Interviewer: The target is a bacterial acetyltransferase: MFLLHRPTQVLVEILELSDLFDPFKAEVLGRSHAGEELQDPALFPKAEMRFPSEESLPICWLDGHYREHLHLGQSRMAVS

The starting binder is a nanobody: QVQLQESGGGLVQAGGSLRLSCAASGFTSDLDMTGWYRQAPGKEREFVAAIDDTGKTVYADSVKGRFTISRDNAKNTVYLQMNSLKPEDTAVYYCAALLRLGGYYYFYWGQGTQVTVSS

Computed backbone of the complex, before any changes:
């Protein structure tokens, strides 16, 4: 899975998906794909990540104390 | 659009087993990932398990070795086999799916199914 790192505008390959999906982990292990060189794995703050479409990540991946998750509903996040 | 229908919840004794199903309908050919979350009364929602389009699986530490996620592509259905159930597994279980279509990501939730594990 690739996510966009907003501060750098580079695609990041997510190396540990369980970190991404765990709302109590603030960072995720990824590899930046800047240019043609493979980068070393690094930790990226999930709050700085977007989908490649620039859509926000689901709040259930970002906030382990989120209590209003049920209203993410059947709606798509790609409205814009 | 994708619609998700969970089934298979219910009441079960501790040590027992249940199999949850999540049937997807609509645009399902480009599902990137399908997974399960759960929420117990008075607690935060937590990740349980996910399976991607290549069949790679991911589990929360609390369920590793007891739960197995699998997919039947012919039925567009993802299963969660829950074995060795404990009272702490009591929660509403939500199916969630990520669809990639036309360079956009769409995130969908089911309505939830109750799982109750009695001691």
């Amino acid at each position: 899975m690739f996510l966009l790192h907003r501060p750098t505008q580079v695609l990041v390959e997510i190396l540990e998906l369980s970190d991404l999906f765990d709302p109590f982990k603030a960072e995720v292990l990824g590899r930046s794909h800047a240019g043609e060189e493979l980068q070393d794995p690094a930790l990226f703050p999930k709050a700085e990540m977007r989908f490649p479409s620039e859509e926000s990540l689901p709040i259930c991946w970002l906030d382990g104390h989120y209590r209003e998750h049920l209203h993410l509903g059947q709606s798509r996040m790609a409205v814009s | 659009q994708v619609q998700l229908q969970e089934s298979g919840g219910g009441l079960v004794q501790a040590g027992g087993s249940l199999r949850l199903s999540c049937a997807a309908s609509g645009f399902t050919s480009d599902l990137d990932m399908t997974g399960w979350y759960r929420q117990a009364p008075g607690k935060e929602r937590e990740f349980v398990a996910a399976i991607d389009d290549t069949g790679k699986t991911v589990y929360a530490d609390s369920v590793k070795g007891r739960f197995t996620i699998s997919r039947d592509n012919a039925k567009n259905t993802v299963y969660l086999q829950m074995n060795s159930l404990k009272p702490e597994d009591t929660a509403v279980y939500y199916c969630a799916a990520l669809l990639r279509l036309g360079g956009y990501y769409y995130f969908y939730w089911g309505q939830g199914t109750q799982v109750t594990v009695s001691s």

Where do they meet?

Designer: Target Phe21 lies against binder Met33, Phe47 and Ala50, numbered sequentially rather than by an antibody scheme. The binder's CDR3 loop covers target Phe51, Pro58 and Trp61, while framework Tyr37 and Glu44 hydrogen-bond to target Trp61 and His65, respectively. All structures and effects of replacements here are computed predictions, not measurements.

Interviewer: With that as the baseline, what does Y104L/Y105P/F107Y do?

Designer: In CDR3, Tyr104 grazes the target, Tyr105 rests on target Phe51 and Pro52 with a backbone hydrogen bond to Glu55, and Phe107 meets target Pro58 and Trp61. The variant comes out behind in the prediction, with no reliable pose. Proline may disrupt that backbone bond, though any of the replacements could contribute.

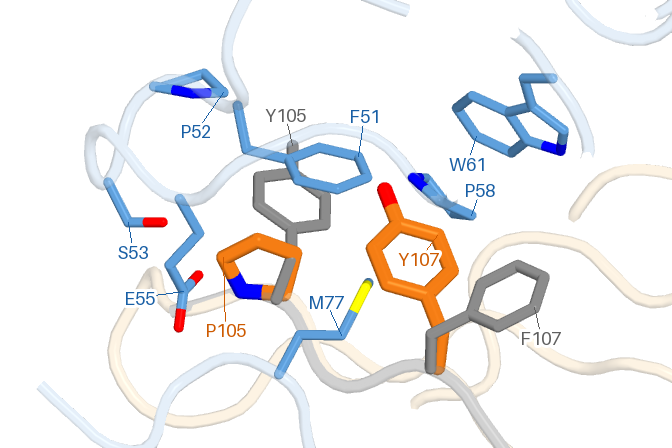
F107Y and Y105P overlaid on the baseline pose near target Phe51, Glu55 and Trp61, with old side chains gray, new ones orange and target residues blue. These views use one predicted model apiece and draw its polar contacts as dashes; the discussion ignores those that don't recur across predictions.

Interviewer: What about M33A/K56L?

Designer: Met33 in CDR1 touches target Phe21, while Lys56 in CDR2 has no steady partner. This step also falls behind, and the binder cannot be placed with confidence. Shortening Met33 may leave target Phe21 less covered in this setting.

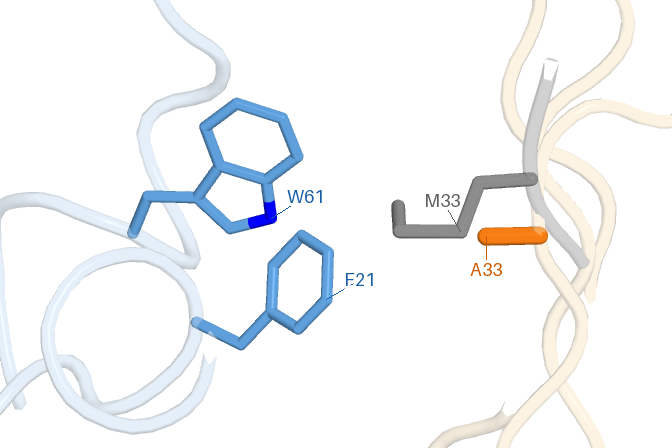
M33A beside target Phe21 and Trp61.

Interviewer: And Y105R/Y108N?

Designer: Binder Tyr105 lies on target Phe51 and Pro52, and binder Tyr108 brushes target Gly73. The prediction puts the pair behind. No dependable pose emerges, but charged arginine plausibly suits that nonpolar patch less than a ring does.

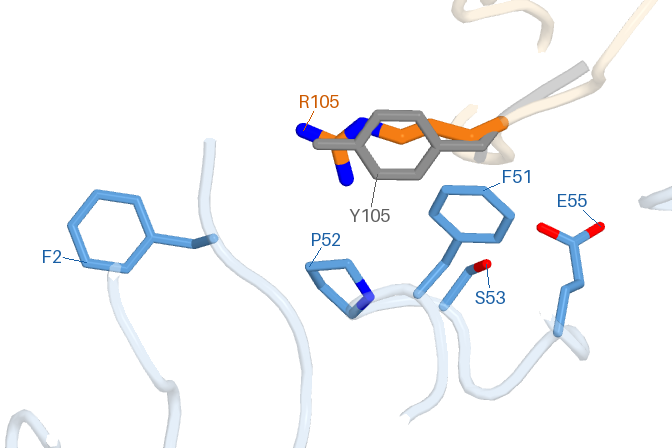
Y105R overlaid on the baseline pose near target Phe51, Pro52 and Glu55.

Interviewer: How does Y104S/Y106Q fare?

Designer: In CDR3, Tyr104 skims target Glu55 and Ser80, and Tyr106 leans on target Ala78. The result is about level, so the baseline stays. The new serine grazes target Glu55 and the glutamine grazes target Arg76, suggesting that neither ring contributes much.

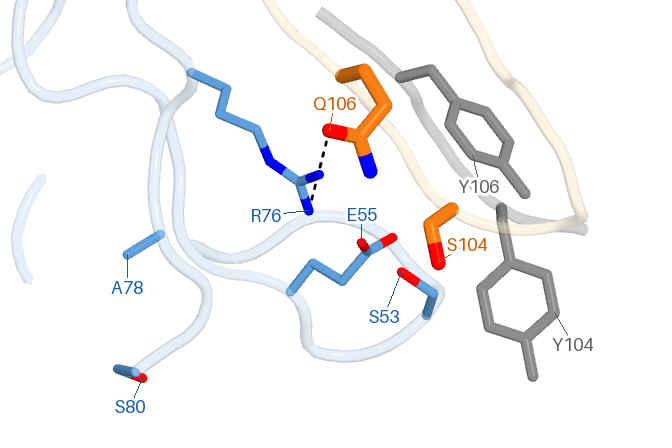
Y104S and Y106Q near target Glu55, Arg76 and Ala78.

Interviewer: What happens with V58G/R100F?

Designer: Val58 in CDR2 sits against target Leu17 and Ser18; Arg100 in CDR3 has no stable contact. This comes out far ahead and becomes the baseline. Gly58 only skims the target, and Phe100 finds no steady partner. Elsewhere, binder Met33, Phe47 and Asp52 gain contacts with target Leu20, Asp22 and Leu17, respectively, while binder Glu44 loses target Gly64. Removing the valine may let this helical patch settle closer, although its effect isn't separated from that of R100F.

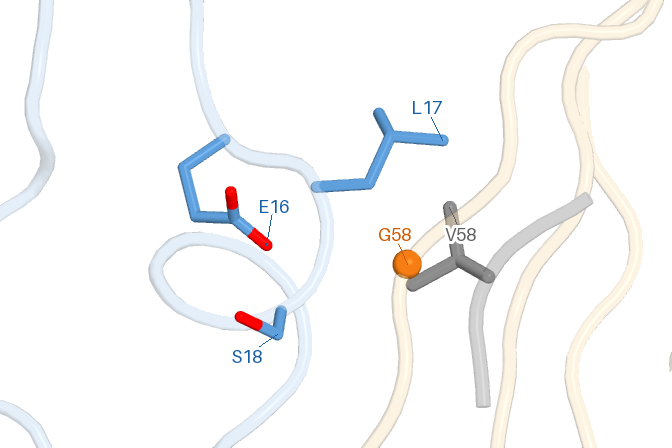
V58G beside target Glu16, Leu17 and Ser18.

Interviewer: What does G35R/G58K do?

Designer: Gly35 in CDR1 lightly touches target Phe21, and binder Gly58 skims target Glu16 through Ser18. The variant lands far behind, without a credible pose. Long, charged side chains probably lack room at one or both sites.

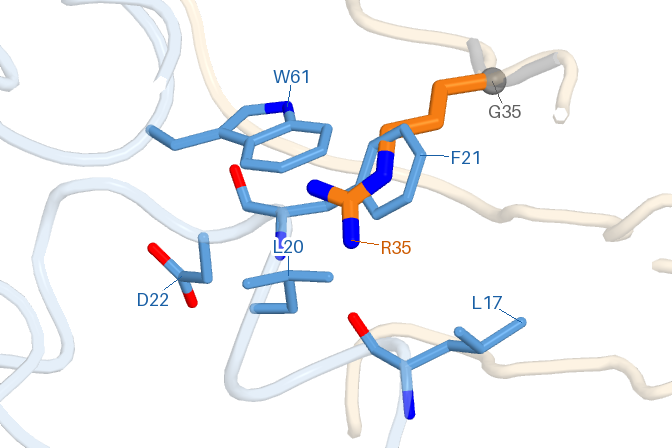
G35R overlaid on the baseline pose near target Leu20, Phe21 and Trp61.

Interviewer: And M33L/D52I?

Designer: Binder Met33 now reaches target Met1, Leu17, Leu20 and Phe21, and Asp52 in CDR2 meets target Leu17. This comes out behind. Leu33 keeps only target Phe21, while Ile52 touches target Met1, Leu17 and Phe21. Binder Tyr37 loses its packing against target Phe21, and binder Lys56 its hydrogen bond to the backbone of target Ile14. The isoleucine's added contacts may not repay those losses.

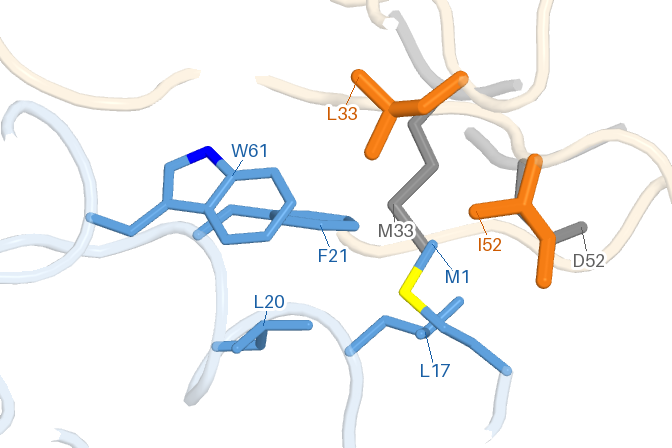
M33L and D52I near target Met1, Leu17 and Phe21.

Interviewer: How about Y106T/F107I?

Designer: Binder Tyr106 now rests on target Arg76, and binder Phe107 on target Pro58, Cys60 and Trp61. The prediction is essentially unchanged, and the baseline stays. Thr106 has no steady contact, but Ile107 keeps the ring's partners, so a sizeable aliphatic side chain seems adequate there.

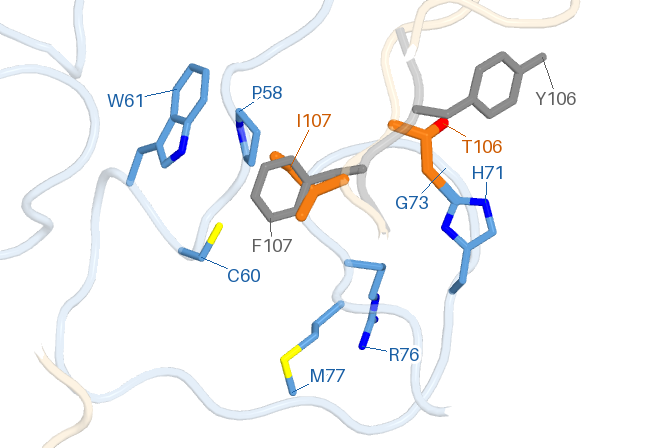
Y106T and F107I near target Pro58, Cys60, Trp61 and Arg76.

Interviewer: What comes of D52N/F107Y?

Designer: Binder Asp52 touches target Leu17, and binder Phe107 occupies the patch around target Trp61. The pair finishes far behind, with no trustworthy placement. An added hydroxyl may be costly in that nonpolar patch, or the aspartate's charge may matter.

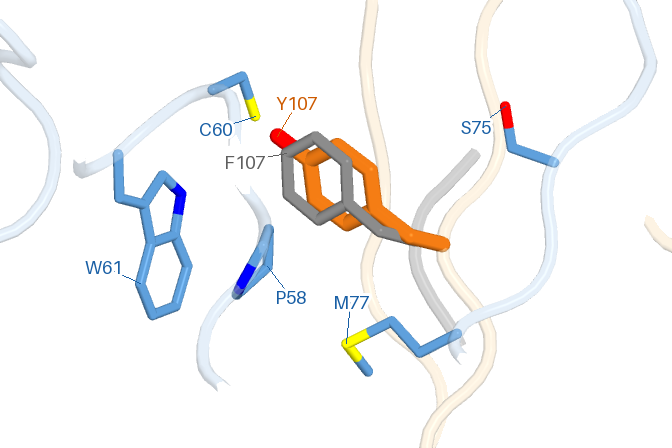
F107Y beside target Pro58, Cys60 and Trp61.

Interviewer: And A50Y/Y104L/F107V?

Designer: Ala50 in CDR2 meets target Phe21, binder Tyr104 lies against target Glu55 and Ala78, and binder Phe107 covers the Trp61 patch. This step comes out far behind, and its pose is uncertain. Tyrosine could crowd target Phe21, while valine could underfill the space at binder position 107.

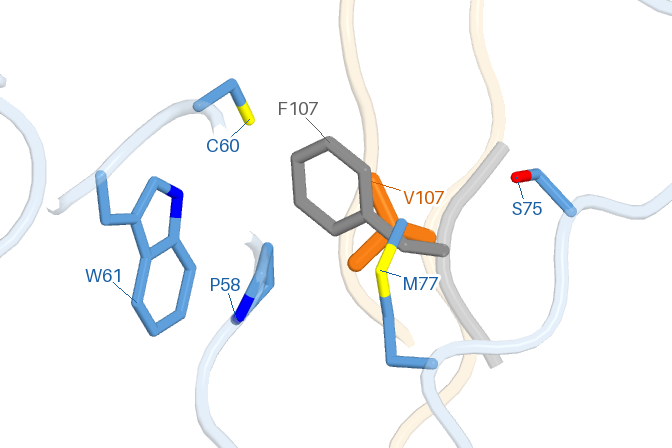
F107V beside target Pro58, Cys60 and Trp61.

Interviewer: What about G58T/G102S/Y104R?

Designer: Binder Gly58 skims the region around target Leu17. In CDR3, Gly102 has no steady partner and Tyr104 contacts target Glu55 and Ala78. The prediction places this far behind, with no reliable pose. Threonine restores a branched shape like the original valine, which may obstruct close approach, though the other replacements could share the blame.

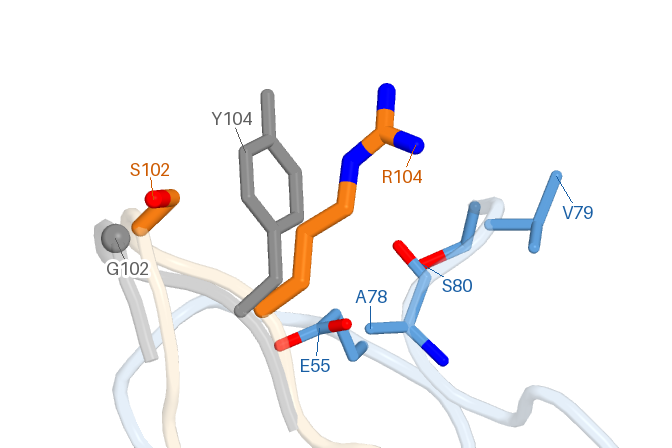
G102S and Y104R overlaid on the baseline pose near target Glu55, Ala78 and Ser80.

Interviewer: How does T57I/Y105Q fare?

Designer: Thr57 in CDR2 grazes target Leu17, while binder Tyr105 lies against target Phe51 and Glu55, with its backbone bond to the latter. The variant drops far behind and cannot be confidently placed. Polar glutamine may be a poor partner for target Phe51.

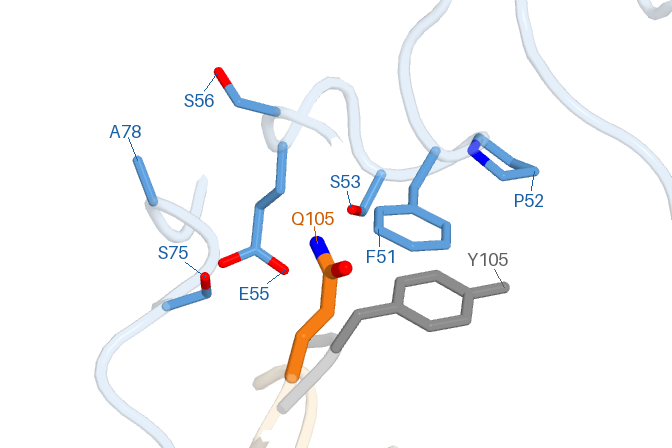
Y105Q near target Phe51, Pro52 and Glu55.

Interviewer: And G35E/A50F/Y105L?

Designer: Binder Gly35 and Ala50 border target Phe21, and binder Tyr105 covers target Phe51. This comes out far behind too. Without a dependable pose, I can only infer that charge and bulk crowd target Phe21, perhaps compounded by losing the tyrosine ring.

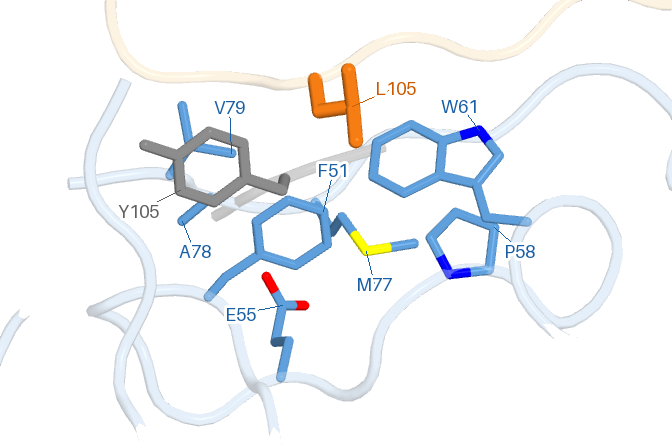
Y105L near target Phe51, Glu55 and Pro58.

Interviewer: What does Y104V/Y105V do?

Designer: Both binder tyrosines touch target Glu55, with the first also reaching target Ala78 and the second target Phe51. The pair ends up behind. Val104 only grazes Glu55, while Val105 keeps the tyrosine's partners and backbone bond. Binder Leu98 gains target Trp61, and binder Phe100 gains target Met1 and Phe51. These contacts don't readily explain the loss, though valines may cover less surface.

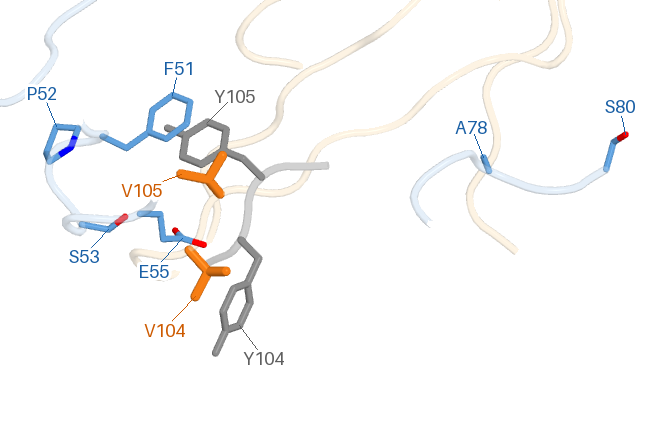
Y104V and Y105V near target Phe51, Glu55 and Ala78.

Interviewer: What about D32E/M33A?

Designer: In CDR1, Asp32 brushes target Met1, and Met33 spans target Met1, Leu17, Leu20 and Phe21. This comes out ahead and is carried forward. Glu32 still only brushes Met1, Ala33 keeps just Phe21, and binder Asp52 gains a hydrogen bond to the backbone of target Met1. A smaller residue may make room for that bond. M33A also belongs to an earlier losing pair, so its value may depend on the surrounding replacements.

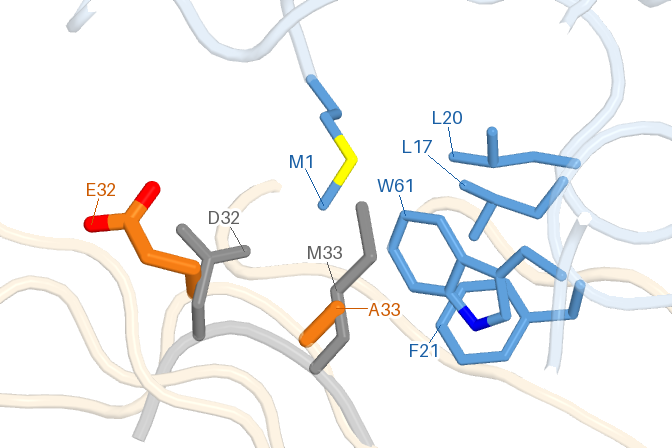
D32E and M33A near target Met1, Leu17 and Phe21.

Interviewer: And G35I/D52F?

Designer: Binder Gly35 grazes target Phe21, while binder Asp52 touches target Leu17 and makes that new bond. The prediction leaves this far behind. Both new side chains reach target Phe21, and the phenylalanine keeps Leu17, but the hydrogen bond disappears and the pose shifts. Binder Glu44 gains packing against target Gly64 and His65, whereas binder Ala50 loses target Leu17 and binder Tyr105 loses target Pro52 and Ser53. The added bulk seems to displace the binder.

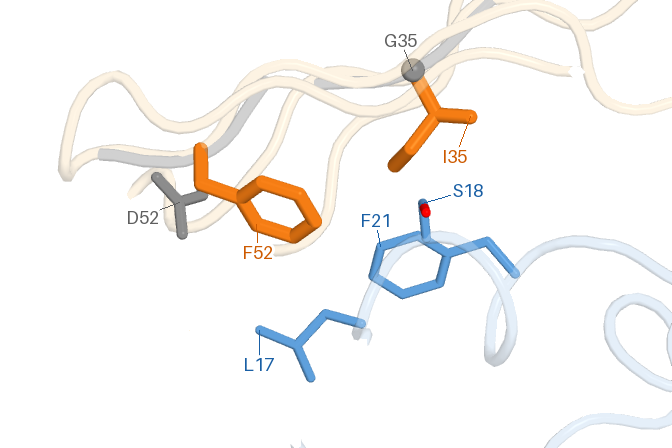
G35I and D52F near target Leu17, Ser18 and Phe21, with the old binder overlaid on the new pose.

Interviewer: How does T34A/K56L/Y104N fare?

Designer: Thr34 in CDR1 lightly touches target Phe21, binder Lys56 lies on target Leu17, and binder Tyr104 on target Glu55. The variant comes out ahead and becomes the baseline. Ala34 and Asn104 keep those contacts, while Leu56 reaches target Leu15 as well as Leu17. Binder Asp52 adds packing against target Met1, and binder Phe107 against target Phe21 and Ser75. Leucine plausibly suits its nonpolar neighbours here, but K56L also appears in an earlier losing pair and cannot take sole credit.

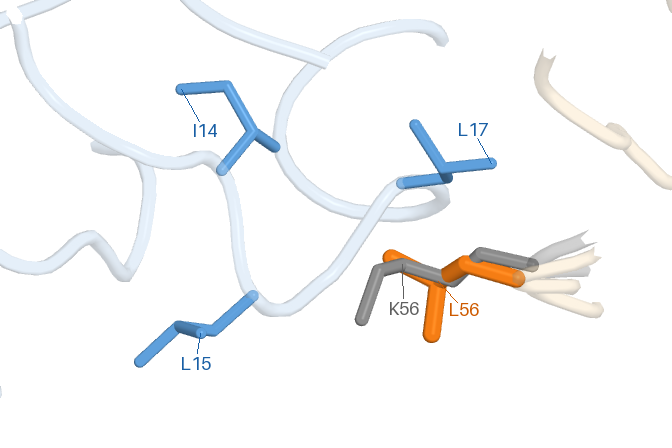
K56L beside target Ile14, Leu15 and Leu17.

Interviewer: Which design is best overall?

Designer: The one carrying D32E/M33A/T34A/K56L/V58G/R100F/Y104N, which comes out far ahead of the start and has a confidently predicted interface: QVQLQESGGGLVQAGGSLRLSCAASGFTSDLEAAGWYRQAPGKEREFVAAIDDTGLTGYADSVKGRFTISRDNAKNTVYLQMNSLKPEDTAVYYCAALLFLGGNYYFYWGQGTQVTVSS

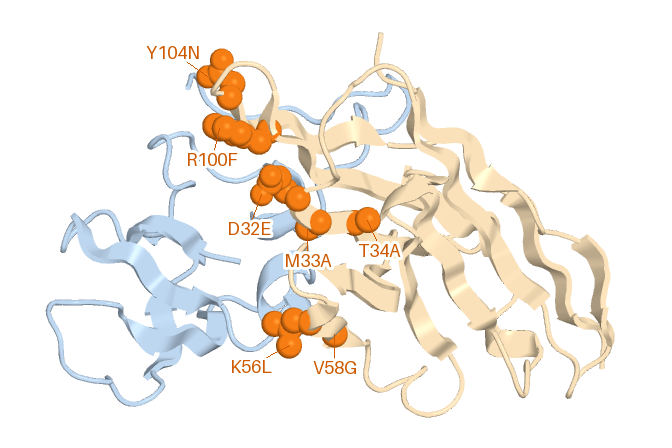
The final complex, with the target pale blue, the binder pale orange and side chains that differ from the start as orange spheres.

Interviewer: What does this target want from a binder?

Designer: The predictions favor a snug seat for target Phe21, built from the binder's small Ala33 and Ala50 and aromatic Tyr37 and Phe47, with glycine kept at 35. Around target Leu17, they favor binder Gly58, nonpolar Leu56, and Asp52, which bonds to the target's backbone.

In CDR3, they favor Tyr105 over target Phe51, and phenylalanine or isoleucine at 107 against target Pro58, Cys60 and Trp61. Binder positions 104 and 106 can accept smaller polar residues. Framework Tyr37, Glu44 and Trp109 add hydrogen bonds to target Trp61, His65 and Gly73, respectively.

They disfavor bulk at binder positions 35, 50 and 58, replacing Asp52 or Tyr105, and tyrosine at 107. Because every step combines replacements, these are patterns across variants rather than isolated effects.